Scientist: How does a binder grip an exposed strand, where the backbone needs hydrogen bonds and oily side chains lie beside charged ones? That is the problem on this polymer-forming cytoskeletal protein from Eubacteriales.

The target sequence is: MIFRKKDVGTIIGKGTVVEGDIQSEAGVRVDGEVKGNIVAAGDVVVGKGATVSGDIASLNLYISGAVEGDVQCSGFLRIFDEGVLKGDAKACSFAADQGAFFDGKITMSDLNATEKGKNDGETE

The starting minibinder, of 88 residues, is: SNKRGLRVVFRANGKNMRKVIEQLIEMFKEFLKNAKPERREPYRQAIEDLEELKKEVEDPEQPYRLHLEVGDGPQPQLKLEKIEEKNQ

A model of the two together, with the target as the first chain:
């Protein structure tokens, strides 16, 4: 089965409460409330008014709502206006808008993890 | 009651810490755009301090810790320190 590349694999709609963990091979958008951990292979978006109480692992993480827990991004972490992160983070890049709240430690990791140089043919 | 603020400790080697400092400079420039008069000089001072801290980050492999506090006080607080090399 082929998903469209722009489809979010999981959407937690406004008014929905999940008590439990979420694991997705794609992205996850939270517009409701999640009490548990989120592990996504793609991006995680926590929409305005949404809450996540638990840890998040994702490629990129975009926070406009509230997250209480530790986060691990293999890429970019951005906290928008009114976004809240209470916990520690690991990411390769970080940005915060005016009005963002972040109280914690962030460890900046290196995006320099290239494959072992196998398959470096130029054309096929 | 105002929950607007950053209380962040960045940990990175020198190469990544320079990037962090550059990103923080841009953040304070954005803050300046609509800053109240009493906030403008503190934000400009924070940018100048970050420029000076960037010059202190010379060794790209040296791990550093940068403390940033932006809250109710008039002046953002910045502190850069080297981390002991007992890595791992």
């Amino acid at each position: 089965m082929i998903f469209r590349k722009k489809d979010v694999g999981t959407i937690i709609g406004k008014g929905t409460v999940v008590e439990g963990d979420i694991q997705s091979e794609a992205g996850v958008r939270v517009d409701g409330e999640v009490k548990g951990n989120i592990v996504a292979a793609g991006d995680v978006v926590v929409g305005k008014g949404a809450t996540v109480s638990g840890d998040i692992a994702s490629l990129n993480l975009y926070i406009s709502g509230a997250v209480e827990g530790d986060v691990q991004c293999s890429g970019f972490l951005r906290i928008f206006d009114e976004g809240v992160l209470k916990g520690d983070a690991k990411a390769c890049s970080f940005a915060a808008d005016q009005g963002a709240f972040f109280d914690g430690k962030i460890t900046m990791s290196d995006l320099n993890a290239t494959e072992k140089g196998k398959n470096d043919g130029e054309t096929e | 009651s105002n929950k607007r603020g950053l209380r962040v400790v960045f940990r990175a080697n020198g190469k990544n810490m320079r990037k962090v400092i550059e990103q923080l400079i841009e953040m304070f420039k954005e803050f300046l755009k609509n800053a109240k008069p009493e906030r403008r000089e503190p934000y400009r001072q924070a940018i100048e301090d970050l420029e000076e801290l960037k010059k202190e980050v010379e060794d790209p492999e040296q791990p550093y810790r940068l403390h940033l506090e932006v809250g109710d006080g008039p002046q953002p607080q910045l502190k850069l320190e080297k981390i002991e090399e007992k890595n791992q």

Colleague: The binder lays its first strand alongside the target's, pairing backbones from target Phe102 to Met108, while its first helix covers the neighbouring surface. Every structure and outcome here is computed, with no experimental confirmation.

Scientist: Does the first trial, F10Y, give the target a stronger partner than the starting design?

Colleague: No, a far weaker one is predicted. Binder Phe10, on the first strand, nestles against target Phe94, Ile106 and Met108. With tyrosine, the binder cannot be placed reliably, so I can only infer that this oily patch has no good place for a hydroxyl.

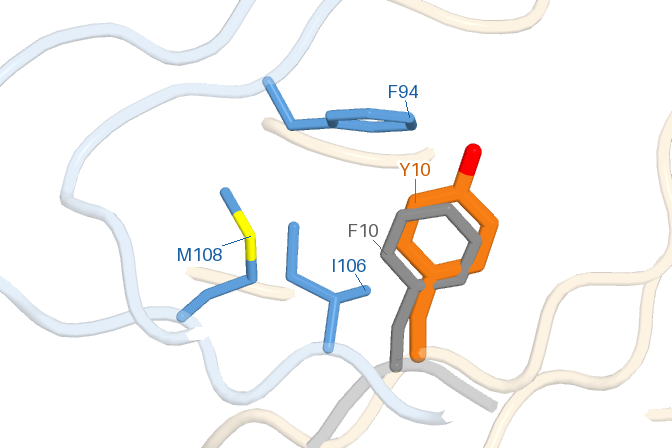
F10Y is shown with the old side chain in gray, the new in orange, and target Phe94, Ile106 and Met108 in blue. These views use one predicted model apiece and draw its polar contacts as dashes; the text counts only contacts that most of the models share.

Scientist: Does Q23W improve or worsen binding?

Colleague: It worsens predicted binding. Binder Gln23, on the first helix, only grazes target Ser93 and Phe94, and tryptophan leaves the binding arrangement uncertain. A bulky ring may fit poorly there.

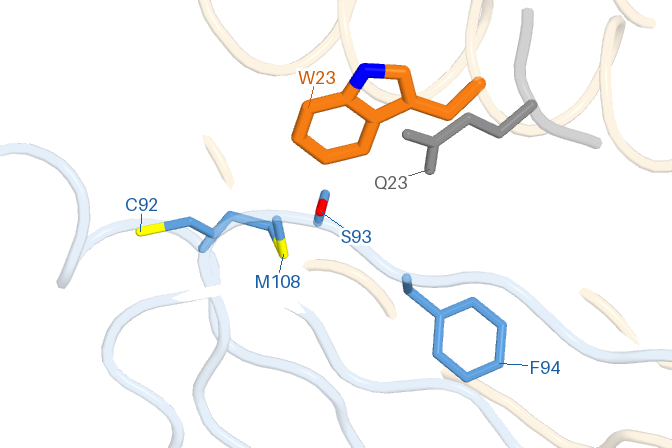
Q23W is shown with target Cys92, Ser93, Phe94 and Met108.

Scientist: Following R11E, how does the binder compare with the start?

Colleague: It is predicted to bind better and becomes the best design so far. This strand position keeps its backbone hydrogen bonds to target Ile106 and Met108, and the glutamate now rests against target Lys105. Removing a positive charge near that lysine plausibly helps.

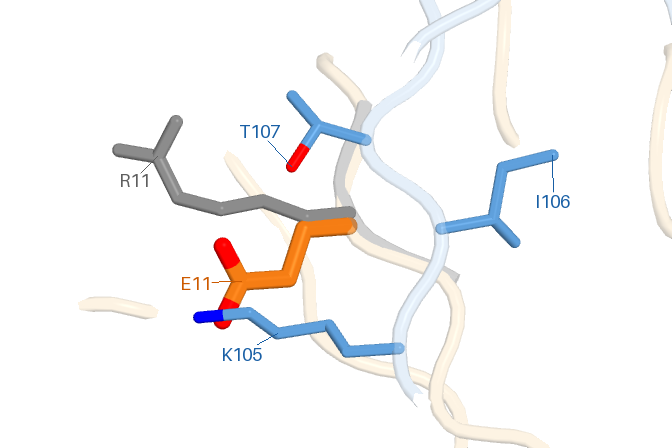
R11E is shown with target Lys105, Ile106 and Thr107.

Scientist: With Glu11 carried forward, is M27W predicted to be an improvement?

Colleague: No, a large step backward. Binder Met27 reaches from the first helix to target Ala96, whereas the tryptophan variant has no dependable placement. The space may need a slim, flexible side chain.

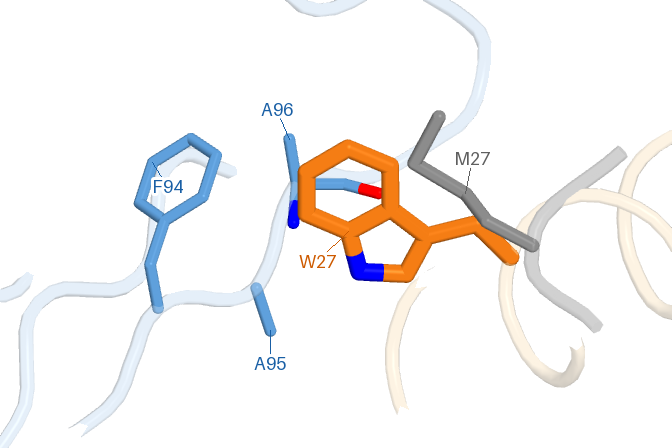
M27W is shown with target Phe94, Ala95 and Ala96.

Scientist: Does G5F make a stronger partner than the best design so far?

Colleague: No, an equivalent one in the prediction, so glycine stays. This binder loop residue keeps its backbone hydrogen bond to target Phe102, and the new ring leans on target Phe101. An added contact need not bring a gain.

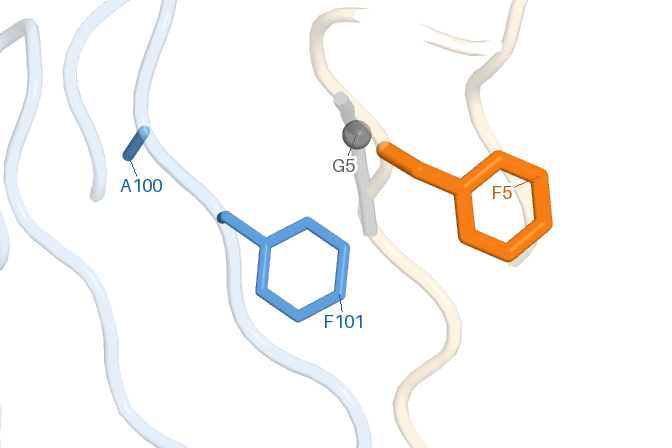
G5F is shown with target Ala100 and Phe101.

Scientist: Can you tell me whether A12V improves or worsens binding?

Colleague: It worsens computed binding. Either side chain on the binder's strand meets target Met108. With valine, binder Val8 gains contact with target Ile106, but binder Glu11 loses its backbone hydrogen bond to Met108, and binder Met27 leaves target Ala96. The branched side chain may nudge the partners out of alignment.

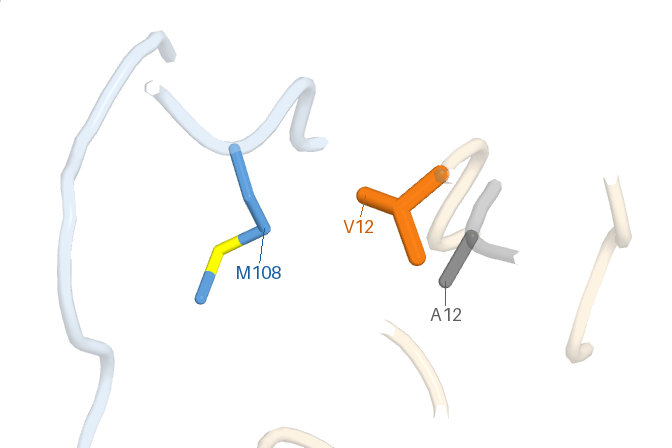
A12V is shown with target Met108.

Scientist: How does the binder compare after E11W?

Colleague: It is expected to bind comparably, so Glu11 stays. Tryptophan preserves the contact with target Lys105 and the backbone pairing. Elsewhere, binder Lys3 touches target Phe101 but nears the like charge of target Lys86. The tie suggests that losing arginine matters more than having glutamate.

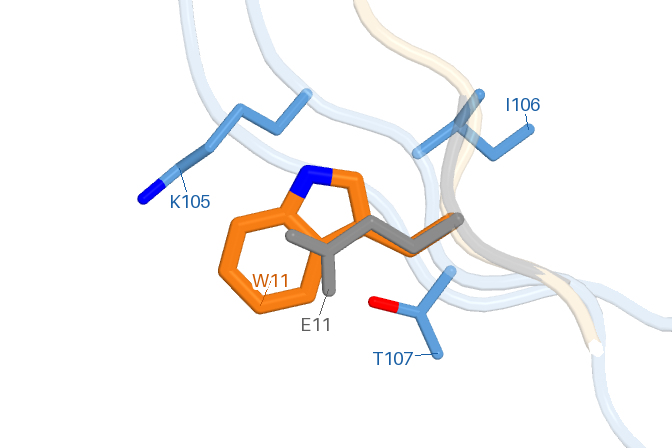
E11W is shown with target Lys105, Ile106 and Thr107.

Scientist: Is F31Q predicted to improve on the best design so far?

Colleague: No, it is a step backward. Binder Phe31, on the first helix, lies against target Asp97 and Gln98, while glutamine only brushes Gln98. Although that target loop is polar, it seems to favor a broad ring to rest against.

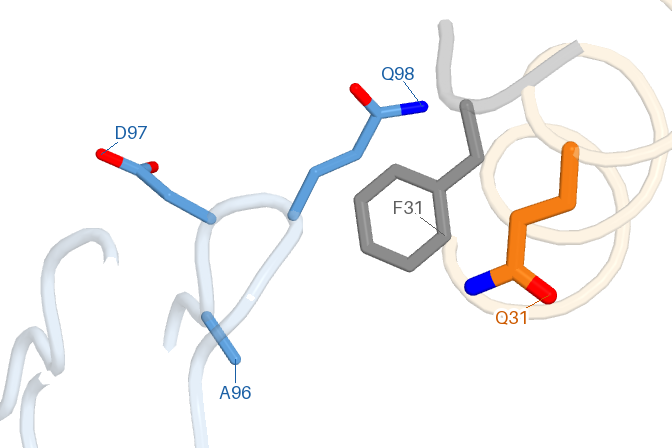
F31Q is shown with target Ala96, Asp97 and Gln98.

Scientist: Does F10L give the target a stronger partner?

Colleague: No, a far weaker one is predicted. The binder's fit against target Phe94, Ile106 and Met108 gives way to an uncertain placement. Leucine is oily too, so that property alone seems insufficient. Taken with tyrosine, it suggests a need for a flat ring without a polar tip.

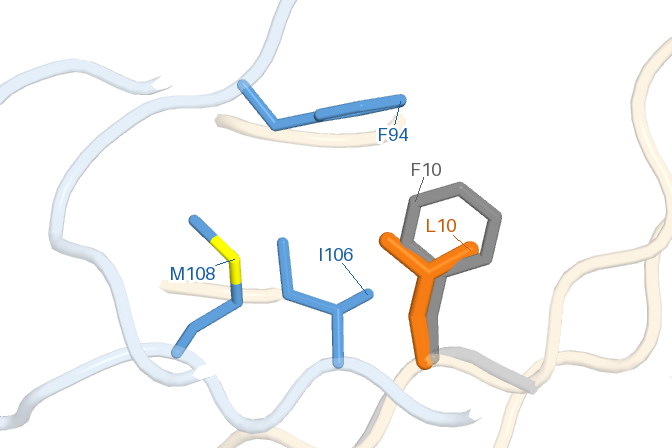
F10L is shown with target Phe94, Ile106 and Met108.

Scientist: Does the L6F mutation help or hurt binding?

Colleague: It hurts predicted binding. Binder Leu6, on the first strand, lightly touches target Ala96, Ala100 and Phe102. Phenylalanine presses more closely on the alanines but no longer meets Phe102, and binder Val8 gains contact with target Ile106. These contacts do not clearly explain the decline.

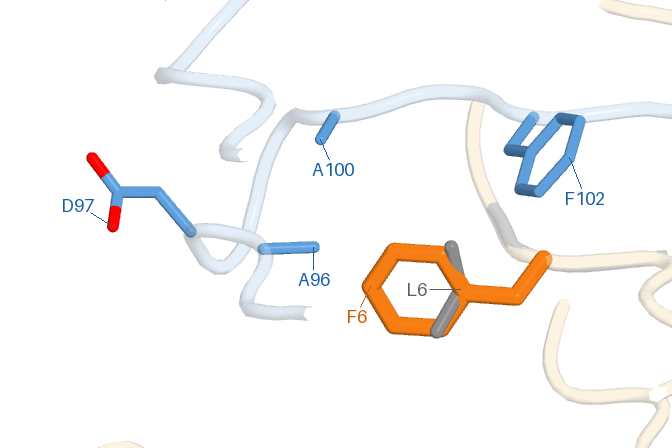
L6F is shown with target Ala96, Asp97, Ala100 and Phe102.

Scientist: Following F31W, how does the binder compare with the best design so far?

Colleague: It binds better in the prediction, and Trp31 is carried forward with Glu11. Tryptophan still covers target Asp97 and Gln98, and adds a hydrogen bond to the backbone of target Ala96. Binder Lys3 also meets target Phe101. The likely advantage is a broad ring with an NH donor, which phenylalanine lacks.

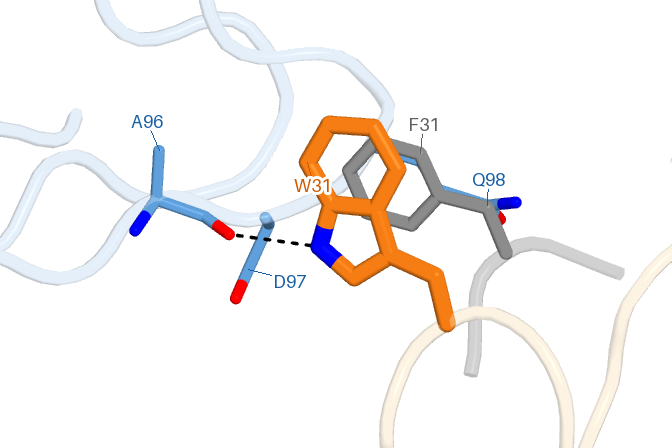
F31W is shown with target Ala96, Asp97 and Gln98.

Scientist: Is Q23E predicted to be an improvement on that design?

Colleague: Yes, an improvement, and it is kept. Binder Gln23 rests on target Ser93 in that design. Glutamate keeps the contact and adds hydrogen bonds to Ser93 and the backbone of target Phe94. A carboxylate is a good acceptor, which may suit these donors better than glutamine's amide or tryptophan's ring.

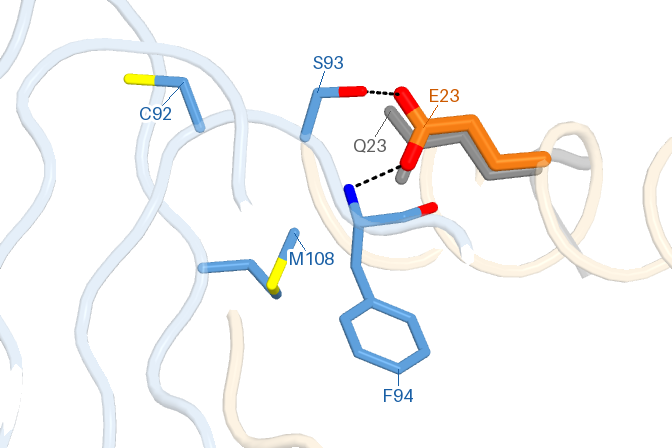
Q23E is shown with target Cys92, Ser93, Phe94 and Met108.

Scientist: With binder Glu23 in place, does the reversal W31F make a stronger partner?

Colleague: No, a weaker one is predicted, so tryptophan stays. Phenylalanine still lies on target Asp97 and Gln98, and its backbone forms a hydrogen bond to Gln98, but the bond to target Ala96 is gone. That supports a role for the ring NH.

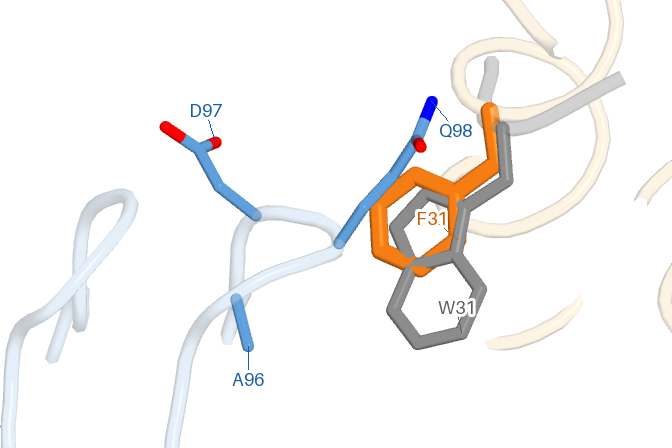
W31F is shown with target Ala96, Asp97 and Gln98.

Scientist: Does V20Y improve or worsen binding?

Colleague: It greatly worsens modelled binding. Like valine, tyrosine reaches from the first helix to target Met108, and it adds a hydrogen bond to the backbone of target Ser109. Binder Gly5 also gains a backbone bond to target Ala100. However, binder Leu6 leaves target Ala96 and Phe102, and binder Glu23 loses its packing against target Ser93. The extra bulk may shift the whole interface.

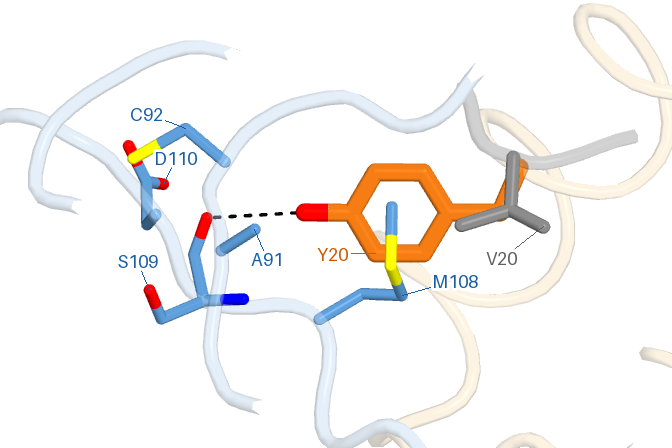
V20Y is shown with target Met108, Ser109 and Asp110.

Scientist: How does the binder compare following M27F?

Colleague: It is predicted to bind far worse. The ring meets target Phe94 and Ala95 instead of Ala96. Binder Leu6 loses contact with target Phe102, binder Glu23 its packing on target Ser93, and binder Glu11 the salt bridge it now has with target Lys105. Binder Gly5 gains a backbone bond to target Ala100, while binder Lys3 nears target Lys86. As with tryptophan, a rigid ring seems unable to fit where methionine does.

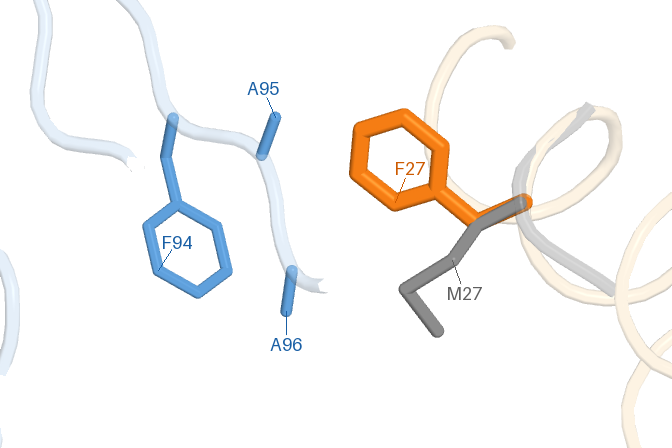
M27F is shown with target Phe94, Ala95 and Ala96.

Scientist: Is the G73S variant predicted to be an improvement?

Colleague: No, it is roughly equal and is not kept. Neither residue in this binder loop makes lasting contact with the target, which fits a neutral result.

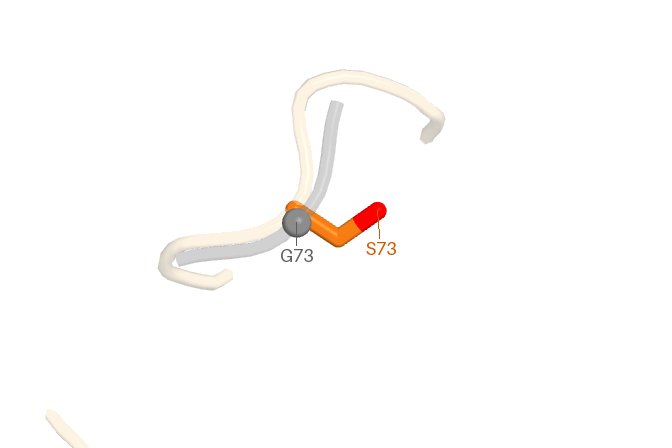
G73S is shown with no target residue close enough to draw.

Scientist: Does V9I give the target a stronger partner?

Colleague: No, an equivalent one is expected, so valine stays. Either residue on the binder's strand pairs with the backbone of target Gly104 and Ile106 and touches Lys105. Binder Gly5 gains a backbone bond to target Ala100, while binder Ala12 leaves target Met108 and binder Lys15 loses its salt bridge to target Asp110. The preserved pairing may matter more than those shifts.

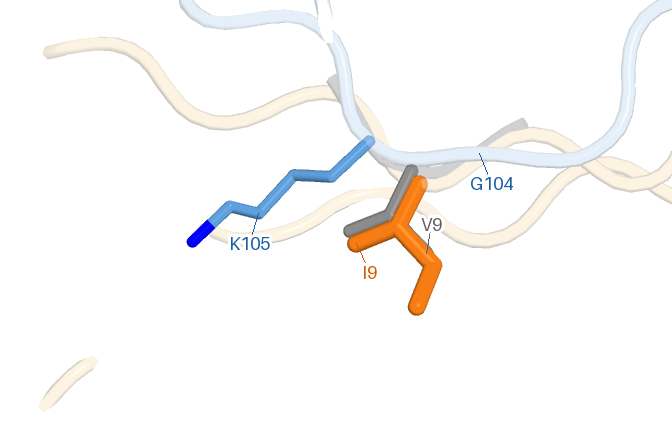
V9I is shown with target Gly104 and Lys105.

Scientist: Can you tell me whether E11L improves or worsens binding?

Colleague: Neither; the prediction looks neutral, and Glu11 stays. Leucine gives up the salt bridge to target Lys105 but retains the packing and backbone bonds. Since glutamate, tryptophan and leucine all serve, the gain over arginine probably comes from removing its positive charge.

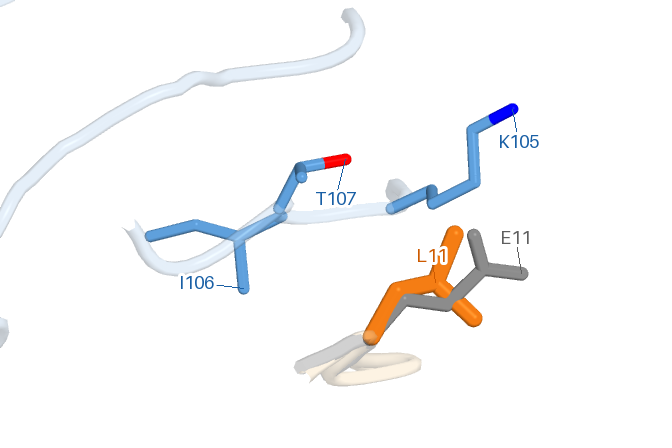
E11L is shown with target Lys105, Ile106 and Thr107.

Scientist: Following N16L, how does the binder compare with the best design so far?

Colleague: Predicted binding is comparable, so the mutation is not kept. Binder Asn16, on the first helix, skims target Met108, Ser109 and Asp110. Leucine sits more firmly on Ser109 and Asp110, and binder Gly5 gains a backbone bond to target Ala100. An oily side chain may earn little against these polar residues.

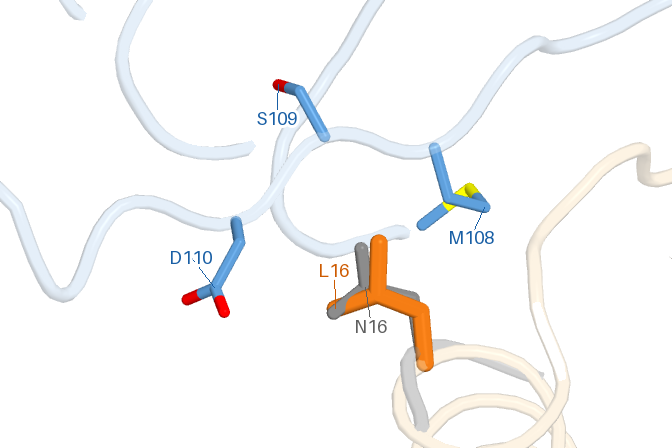
N16L is shown with target Met108, Ser109 and Asp110.

Scientist: Which design ranks best overall?

Colleague: The R11E+Q23E+F31W variant, which is predicted to bind far better than the start and has a confidently modelled interface.

Its sequence is: SNKRGLRVVFEANGKNMRKVIEELIEMFKEWLKNAKPERREPYRQAIEDLEELKKEVEDPEQPYRLHLEVGDGPQPQLKLEKIEEKNQ

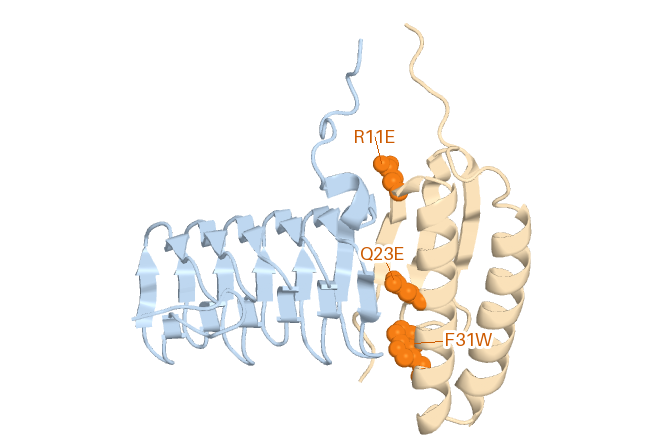
The whole final complex is shown with the target in pale blue, the binder in pale orange, and the side chains changed by R11E+Q23E+F31W as orange spheres.

Scientist: What does this target want from a binder?

Colleague: The predictions favor backbone pairing from binder positions 5, 7, 9 and 11 to target Phe102, Gly104, Ile106 and Met108, with binder Phe10 on the oily patch of target Phe94, Ile106 and Met108. Binder position 11 can be acidic or hydrophobic, but arginine is disfavored beside target Lys105. On the binder's helix, they favor an acceptor, Glu23, for target Ser93 and Phe94, a flexible Met27 against target Ala96, and a ring with a donor, Trp31, that covers target Asp97 and Gln98 while bonding to Ala96.

They disfavor tyrosine or leucine at binder position 10, and the bulkier replacements tried at 6, 12, 20, 23 and 27. Extra contacts at 5 and 16 bring no clear gain. Overall, the predictions favor side chains that satisfy the target's polar groups while leaving the strand pairing and the close hydrophobic fit intact.